User: A phenylalanine follows a run of prolines near the tail of my target, the HIRAN domain-containing protein from Actinomycetes, and a 65-residue minibinder is modelled against it and several nearby arginines.

The target, possibly one domain of the protein: MHLIDYGAGDGRVLRFCEDATGLLVGPTDRRLGPAGLLVSNLRGGSYYENNGGDFRPGADVRLVPEPNNPHDDRAVAVFDRTGRYRAGYLNKQKARAYLKRVAAGENLVAISLRGTGPAHETGVVSIFAATPDVLAHVRSPRPPGCPPPVFKG

The starting binder: DEDEEDEIQDRLLDLIVYFFFTTSLRKKKKILKAMETIIRKNPKATADLLPIFQEVRNKYEKLVA

The predicted pose of the binder on its target:
């Protein structure tokens, strides 16, 4: 599995693509877990629209568990690389999966898939988390001869 | 619900990628129309993706000019 990285600026798109099939892989795809990938479209982002954080595709982000959150003690907040600006929360299923992997001793790092830069109103931010080895793998060039992503409608 | 909105956004993102990798102008037009339908029916869920959609539409217009 590798990232498709297409376009630039506001039109930049990052999507996971399965090597053997060329099928695009979204947050609910069963192939994410075996590939070591946790993908989340964040929740609650509208409450943090006026932020100074960098959430552009490829930006480092920080996942911060909130065990004292009065609404959900398994909530996981998402901040920019500085930890100052909050983009939202992992959706509940992915927050629980993240906490389980961390409790098992995994070192998970996170990257933005979709979002905006500083001083911009941000819509829904999308992120993925993986171990450093998995992160390096998916960001490497897609192997030659892999089928392209094609509409099979 | 939020899971339904995720599926809508993922479908639109998939169509954006398929548009760029498809070489047939006929298929590109079909993909563009599918994107327009999703956006029209789901304006809130797709609002964040409108800048990318505008670039897709502009790209198509240049290809057929």
């Amino acid at each position: 599995m590798h990232l498709i990285d297409y376009g630039a600026g506001d039109g930049r798109v990052l999507r996971f693509c399965e090597d053997a099939t060329g099928l695009l892989v979204g947050p609910t795809d069963r192939r994410l877990g075996p590939a070591g990938l946790l993908v989340s479209n964040l929740r609650g982002g509208s409450y943090y629209e006026n932020n100074g954080g960098d959430f552009r595709p490829g930006a480092d982000v920080r996942l911060v568990p909130e065990p004292n959150n009065p609404h959900d003690d398994r909530a996981v907040a998402v901040f920019d690389r500085t930890g100052r600006y909050r983009a939202g929360y992992l959706n509940k299923q992915k927050a629980r999966a993240y906490l389980k992997r961390v409790a098992a001793g995994e070192n998970l790092v996170a990257i933005s898939l979709r979002g905006t830069g500083p001083a911009h109103e941000t819509g829904v931010v999308s992120i993925f988390a993986a171990t450093p080895d998995v992160l390096a793998h998916v960001r490497s060039p897609r192997p030659p001869g892999c089928p392209p992503p094609v509409f099979k409608g | 619900d939020e899971d339904e909105e995720d599926e809508i956004q993922d479908r639109l993102l998939d169509l954006i990628v398929y548009f760029f990798f498809t070489t047939s102008l006929r298929k590109k037009k079909k993909i563009l129309k599918a994107m327009e339908t999703i956006i029209r029916k789901n304006p809130k869920a797709t609002a964040d993706l409108l800048p990318i959609f505008q670039e897709v539409r502009n790209k198509y217009e240049k290809l057929v000019a």

What does the binder mutation Y18V do?

Reply: Every structure and binding change here is a computational prediction, with nothing measured. Each step is compared with the reference, the best design so far.

Y18, on the binder's first helix, rests against the target's L24, P149, V150 and F151. Valine is expected to reduce affinity. The variant has no reliable placement, so lost nonpolar surface is only a possible reason.

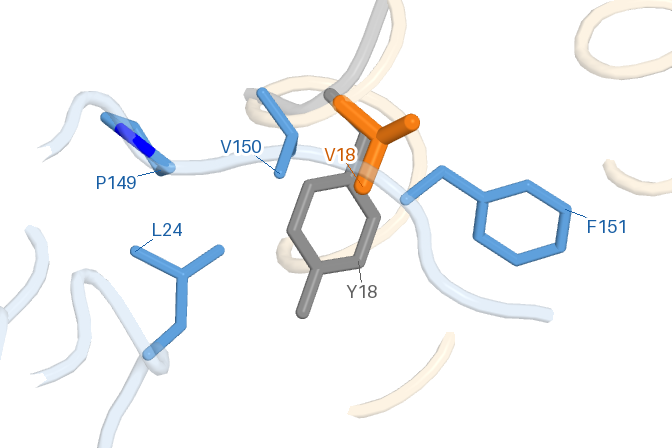
Y18V overlaid on the earlier pose near target L24, P149, V150 and F151, with the old side chain gray, the new one orange and the target blue. Each close-up shows one of several predicted models, with close polar atoms joined by dashes; the text goes by what most predictions agree on, which may be fewer bonds.

User: What about Y18M?

Reply: This replaces the same ring with a flexible, nonpolar chain. Affinity is expected to fall. Again the pose is uncertain, leaving no contacts to explain the result.

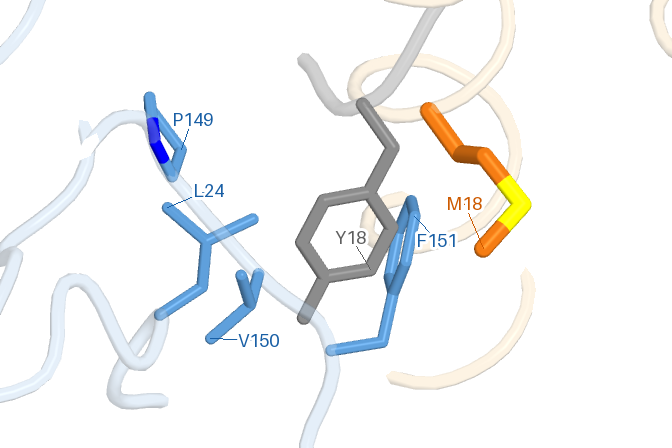
Y18M beside target L24, P149, V150 and F151.

User: And D10S, earlier on that helix?

Reply: The binder's D10 forms a salt bridge with the target's R15 and touches P27. The mutation is expected to reduce affinity. No dependable pose emerges, but a neutral serine cannot pair charges with arginine, which may be the cost.

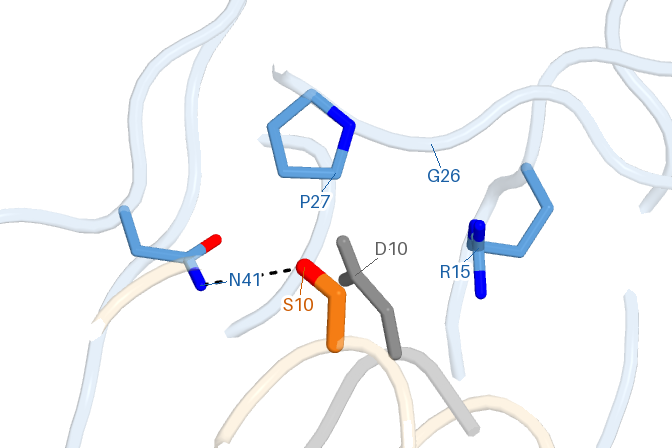
D10S with target R15, P27 and N41.

User: How does Y18W fare?

Reply: Tryptophan puts a larger ring where tyrosine meets the target's L24 and P149 through F151. It is expected to lower affinity. With the placement unresolved, a poor fit is only a guess, and the starting design remains the reference.

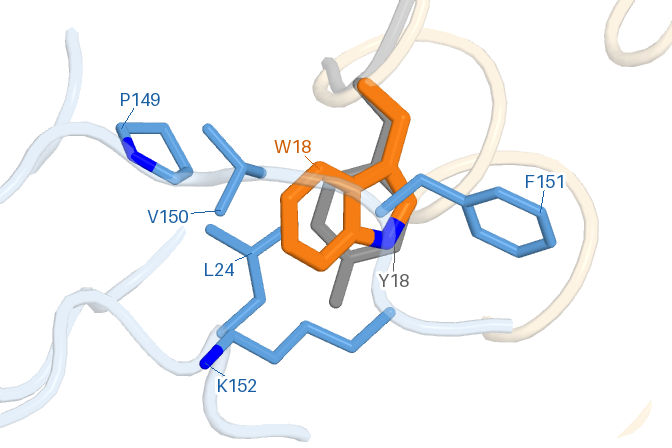
Y18W overlaid on the earlier pose near target L24, P149, V150 and F151.

User: What happens with D48H?

Reply: D48, on the binder's third helix, touches the target's G123 and hydrogen bonds to the backbone of V124. Histidine is expected to enhance affinity, and it joins the reference. It lies against V124, while the binder's Q9 also reaches V124 and its D10 gains a salt bridge to R114. Binder I52 loses target V13. A mostly neutral ring may suit this uncharged patch better than a carboxylate, which is costly to strip of water.

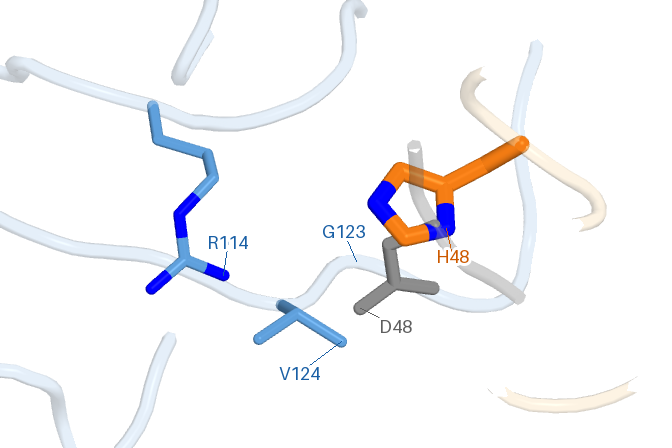
D48H among target R114, G123 and V124.

User: What about removing a side chain with D6G?

Reply: In the reference, D6 on the first helix touches the target's N41 and forms salt bridges with R43 and R114. An affinity gain is expected, so G6 is carried forward. Its backbone hydrogen bonds to R114. The binder's E2 and Q9 gain hydrogen bonds to the target backbone at G45 and V124, respectively, while its T22 loses one to F151. Glycine may let the helix settle closer, outweighing the lost salt bridges.

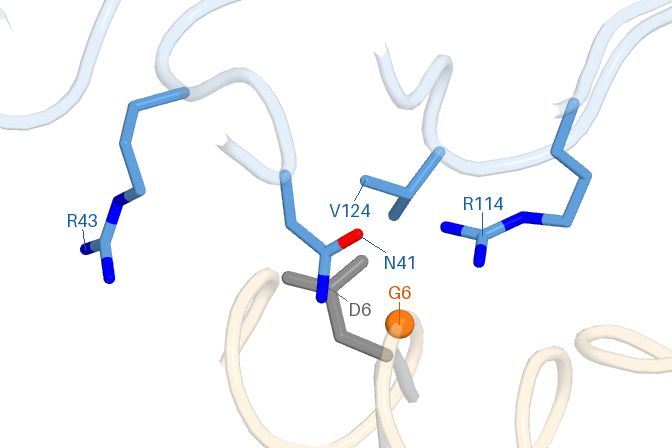
D6G with target N41, R43, R114 and V124.

User: And F21E?

Reply: F21, at the end of the first helix, sits against the target's I4, P148 and P149. Glutamate is expected to reduce affinity sharply. The variant cannot be placed with confidence, but exchanging an aromatic ring for a charge probably suits this nonpolar surface badly.

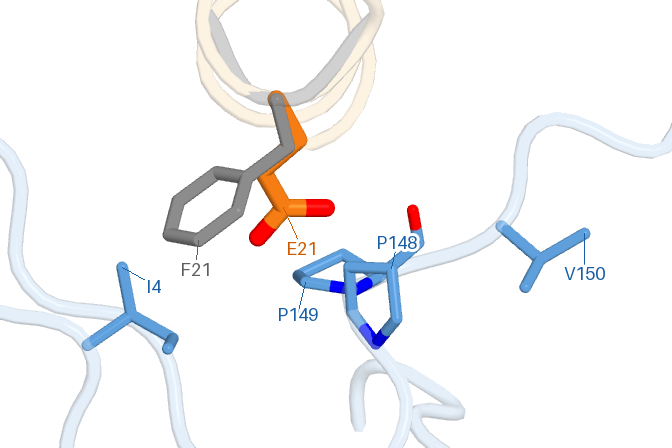
F21E overlaid on the earlier pose near target I4, P148 and P149.

User: What does D10Q do?

Reply: The binder's D10 now pairs with both R15 and R114 of the target. A large drop in affinity is expected. Glutamine still touches R15 but forms neither salt bridge. The binder also loses the G6 hydrogen bond to R114 and the L13 contact with R15. Together with serine, this suggests that the negative charge matters here and that polarity cannot replace it.

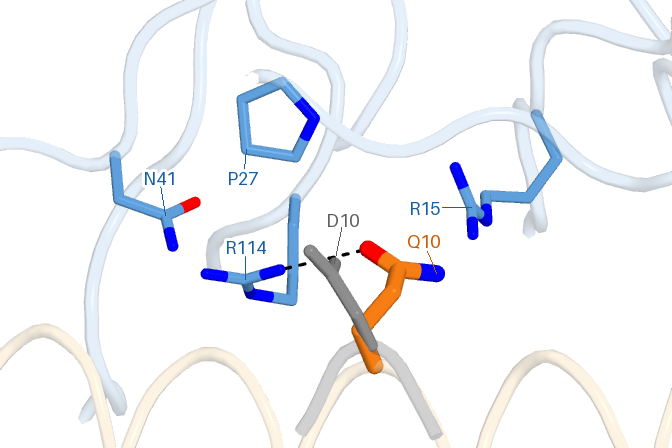
D10Q with target R15, N41 and R114.

User: Does the same go for E7T?

Reply: E7, on the first helix, only grazes the target's N41. Affinity is expected to stay about the same, and the reference keeps E7. Threonine is just as peripheral, so this charge seems to do little at the interface.

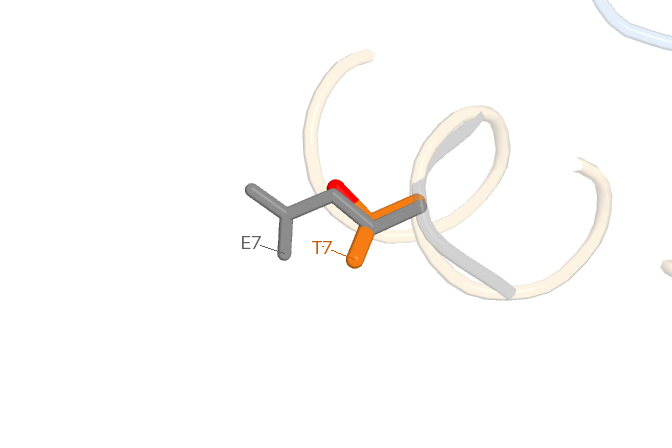
E7T, with no target residue close enough to draw.

User: How about Q9A?

Reply: The binder's Q9 touches the target's R114 and G123, and hydrogen bonds to R114 and the V124 backbone. Alanine is expected to enhance affinity, and the reference now carries D48H, D6G and Q9A. A9 still touches R114, while binder L49 reaches R114 and binder I52 regains V13. The glutamine's hydrogen bonds may not repay the cost of burying its amide, and alanine also favors a helix.

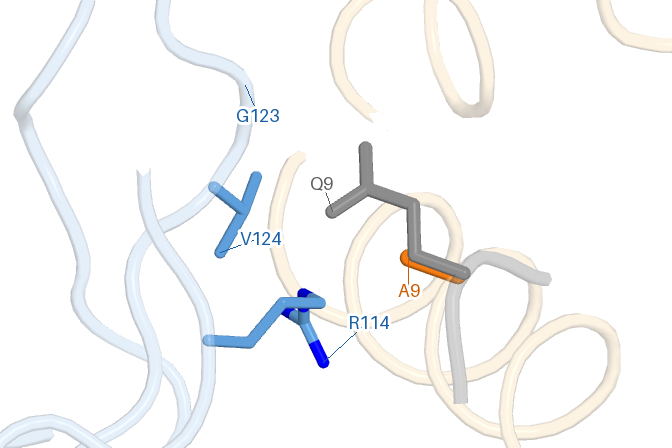
Q9A beside target R114, G123 and V124.

User: What if E2K reverses a charge?

Reply: E2, at the start of the first helix, lies against the target's R43 and hydrogen bonds to the backbone of G44 and G45. No real change in affinity is expected, so E2 stays. Lysine makes no lasting contact, which suggests that these interactions at the rim are dispensable.

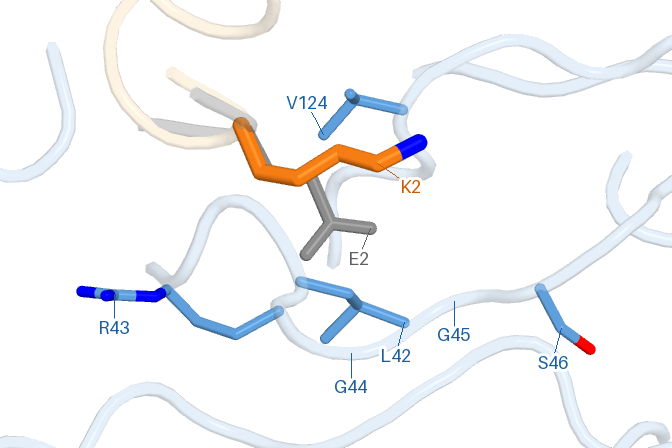
E2K near target R43, G44 and G45.

User: And I52V?

Reply: I52, on the third helix, contacts the target's G11 and V13. The mutation is expected to leave affinity about level and is not kept. Valine retains G11 but no longer reaches V13, a contact that apparently adds little.

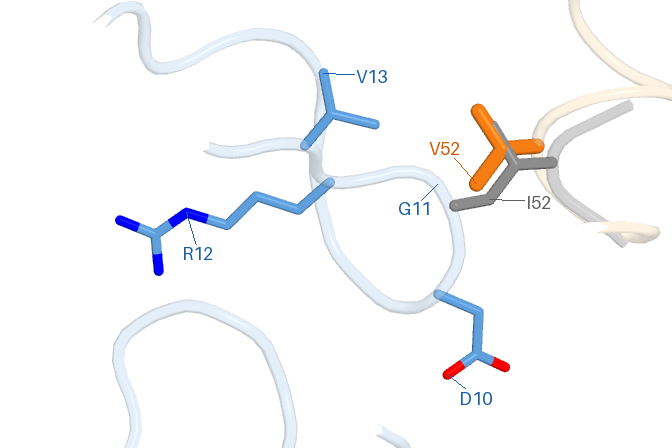
I52V with target G11, R12 and V13.

User: What does F20L do?

Reply: F20, on the first helix, leans on the target's Y6. Expected affinity is essentially unchanged, and the reference keeps F20. Leucine also meets Y6, and the binder's K59 gains a hydrogen bond to it. A nonpolar side chain seems sufficient here, with or without a ring.

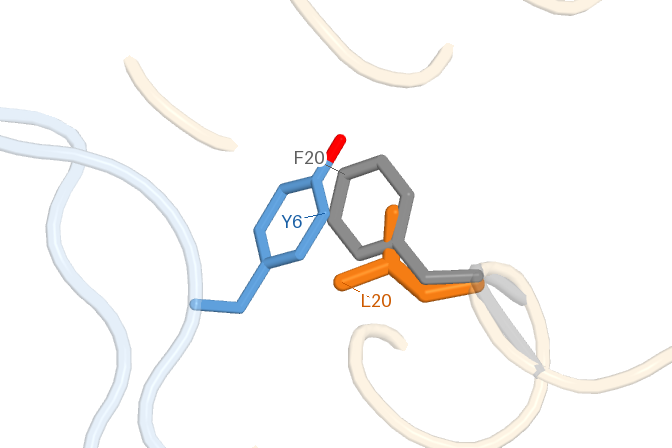
F20L next to target Y6.

User: How does E2Y compare?

Reply: It replaces the glutamate that meets the target's R43, G44 and G45. Affinity is expected to hold steady, and the mutation is set aside. Y2 hydrogen bonds to R43 through its own backbone, while the binder's D1 gains a salt bridge to R43 and a hydrogen bond to N91. This end of the helix appears to have several comparable arrangements.

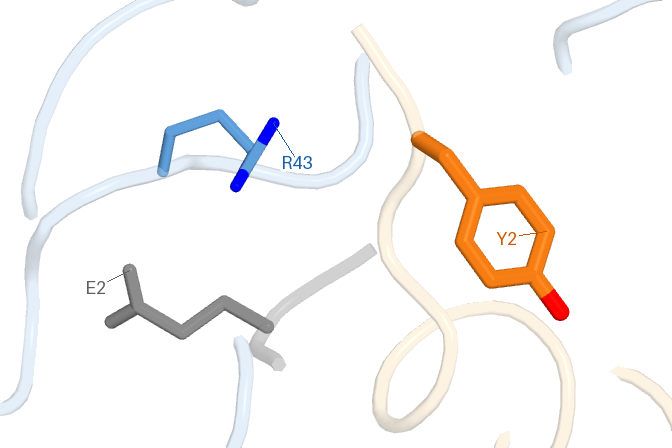
E2Y near target R43, with the old binder overlaid on the new pose.

User: What about A9L?

Reply: The binder's A9 touches the target's R114. Leucine is expected neither to enhance nor to reduce affinity appreciably, so alanine stays. L9 keeps R114, and binder E5 and H48 gain target V124 and T116, respectively. Meanwhile binder L49 loses R114, I52 loses V13, and D10 loses a hydrogen bond to N41. These changes may cancel. Since leucine is tolerated, alanine's advantage over glutamine probably owes more to being nonpolar than to being small.

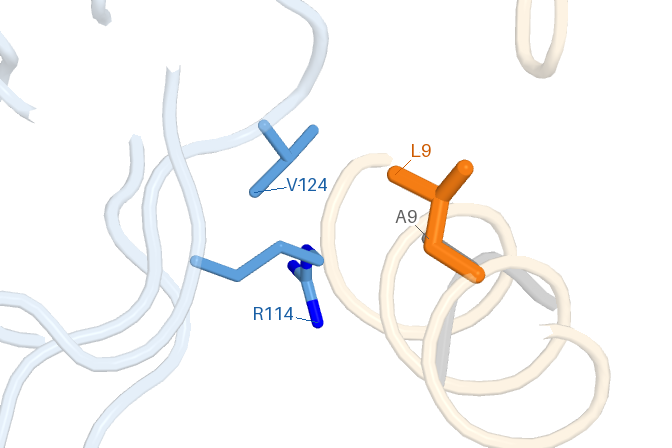
A9L beside target R114 and V124.

User: What does Y18V do on the present reference?

Reply: Y18 still covers the target's L24, P149, V150 and F151. This time affinity is expected to remain about the same, and tyrosine is retained. Valine keeps V150 and F151 but gives up L24 and P149. Binder I31 loses F151, while binder V17 gains I4. The same mutation lowers predicted affinity in the starting design, so the changes adopted since may make the interface less dependent on this ring.

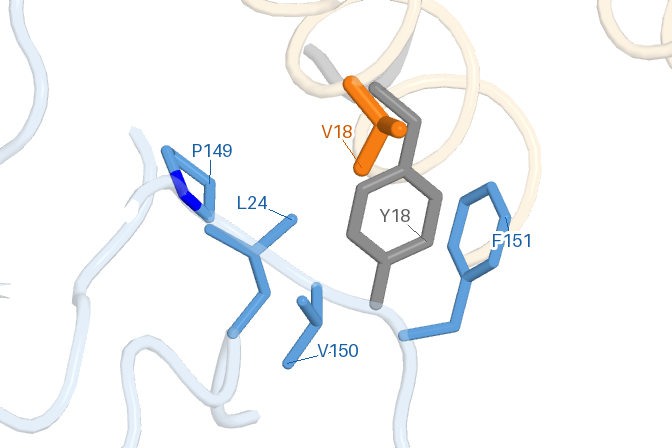
Y18V with target L24, P149, V150 and F151.

User: And I52Y?

Reply: This enlarges the side chain that meets the target's G11 and V13. Little change in affinity is expected, and I52 remains. Tyrosine keeps those contacts, adds R12 and hydrogen bonds to its backbone, while binder E55 reaches target A8 and G9. The contacts do not explain why this brings no benefit.

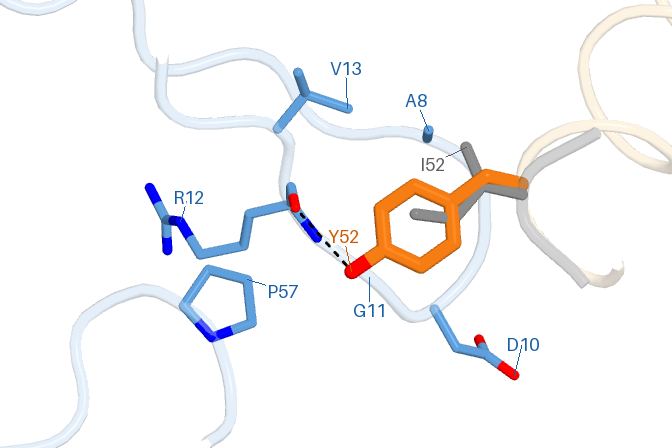
I52Y among target A8, G11, R12 and V13.

User: How does Y18F do?

Reply: It removes the hydroxyl from the ring lying on the target's L24, P149, V150 and F151. Affinity is expected to be comparable, so the reference stands. Phenylalanine touches the same residues, implying that the hydroxyl contributes little.

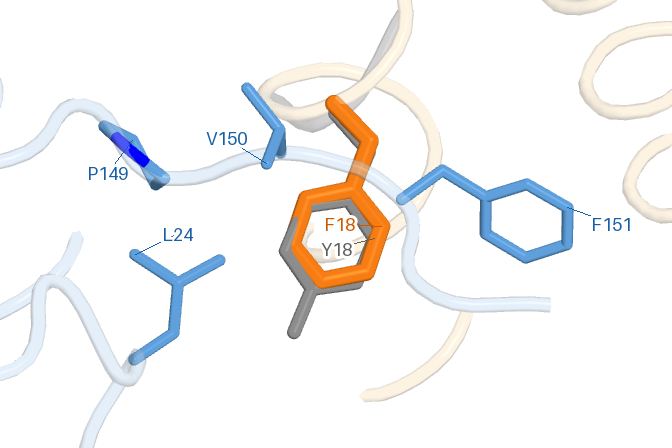
Y18F against target L24, P149, V150 and F151.

User: And E2Q?

Reply: This neutralizes the glutamate beside the target's R43, G44 and G45. No clear shift in affinity is expected, and E2 is kept. Glutamine holds on to R43 and the G44 hydrogen bond but loses G45. As with lysine and tyrosine, the position seems to need no negative charge.

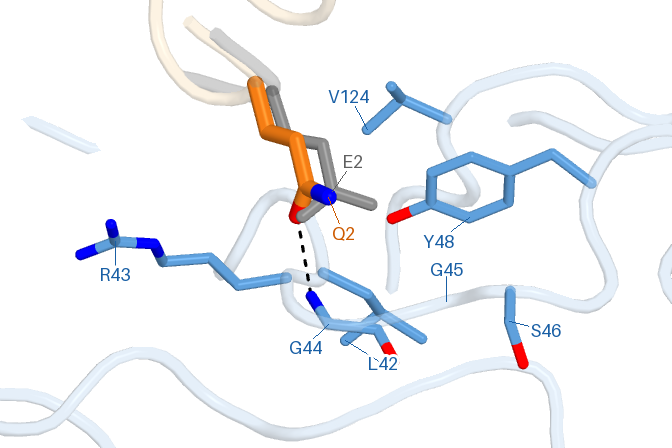
Q2 replacing E2 near target R43, G44 and G45.

User: Which design comes out best?

Reply: The one carrying D6G, Q9A and D48H. Its predicted interface is confident, and its expected affinity is far above that of the start.

Its sequence: DEDEEGEIADRLLDLIVYFFFTTSLRKKKKILKAMETIIRKNPKATAHLLPIFQEVRNKYEKLVA

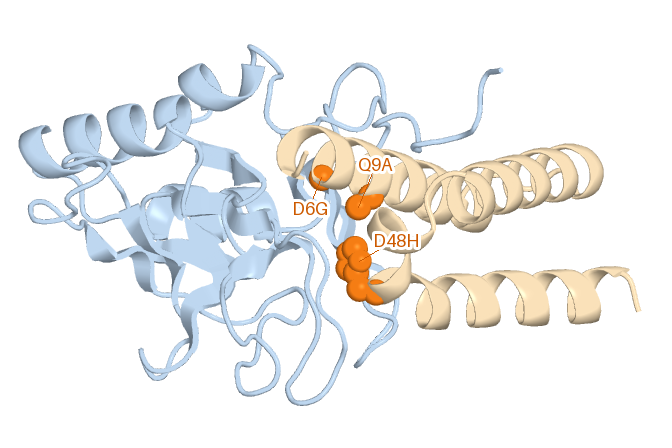
The whole final complex, with the target pale blue, the binder pale orange and the side chains that differ from the start as orange spheres.

User: So what does this target want from a binder?

Reply: The predictions favor a first helix that joins a charged anchor to a nonpolar one. Aspartate at binder position 10 pairs with the target's R15 and R114, and phenylalanine at 21 covers the target's I4, P148 and P149. Neutralizing the former or charging the latter is best avoided. Binder D14 and V17 lie between these anchors, though neither is tested.

Around the target's R114 and G123, the predictions favor glycine at binder position 6, alanine or leucine at 9, and histidine at 48. Aspartate at 6 or 48 and glutamine at 9 fare worse despite their polar contacts.

Tyrosine or phenylalanine suits binder position 18, against the target's P149 through F151. Valine is tolerated there only in the improved design, while methionine and tryptophan, tried only in the starting one, reduce predicted affinity. Binder positions 2, 7, 20 and 52 accept the substitutions tried, and extra contacts there bring no expected gain.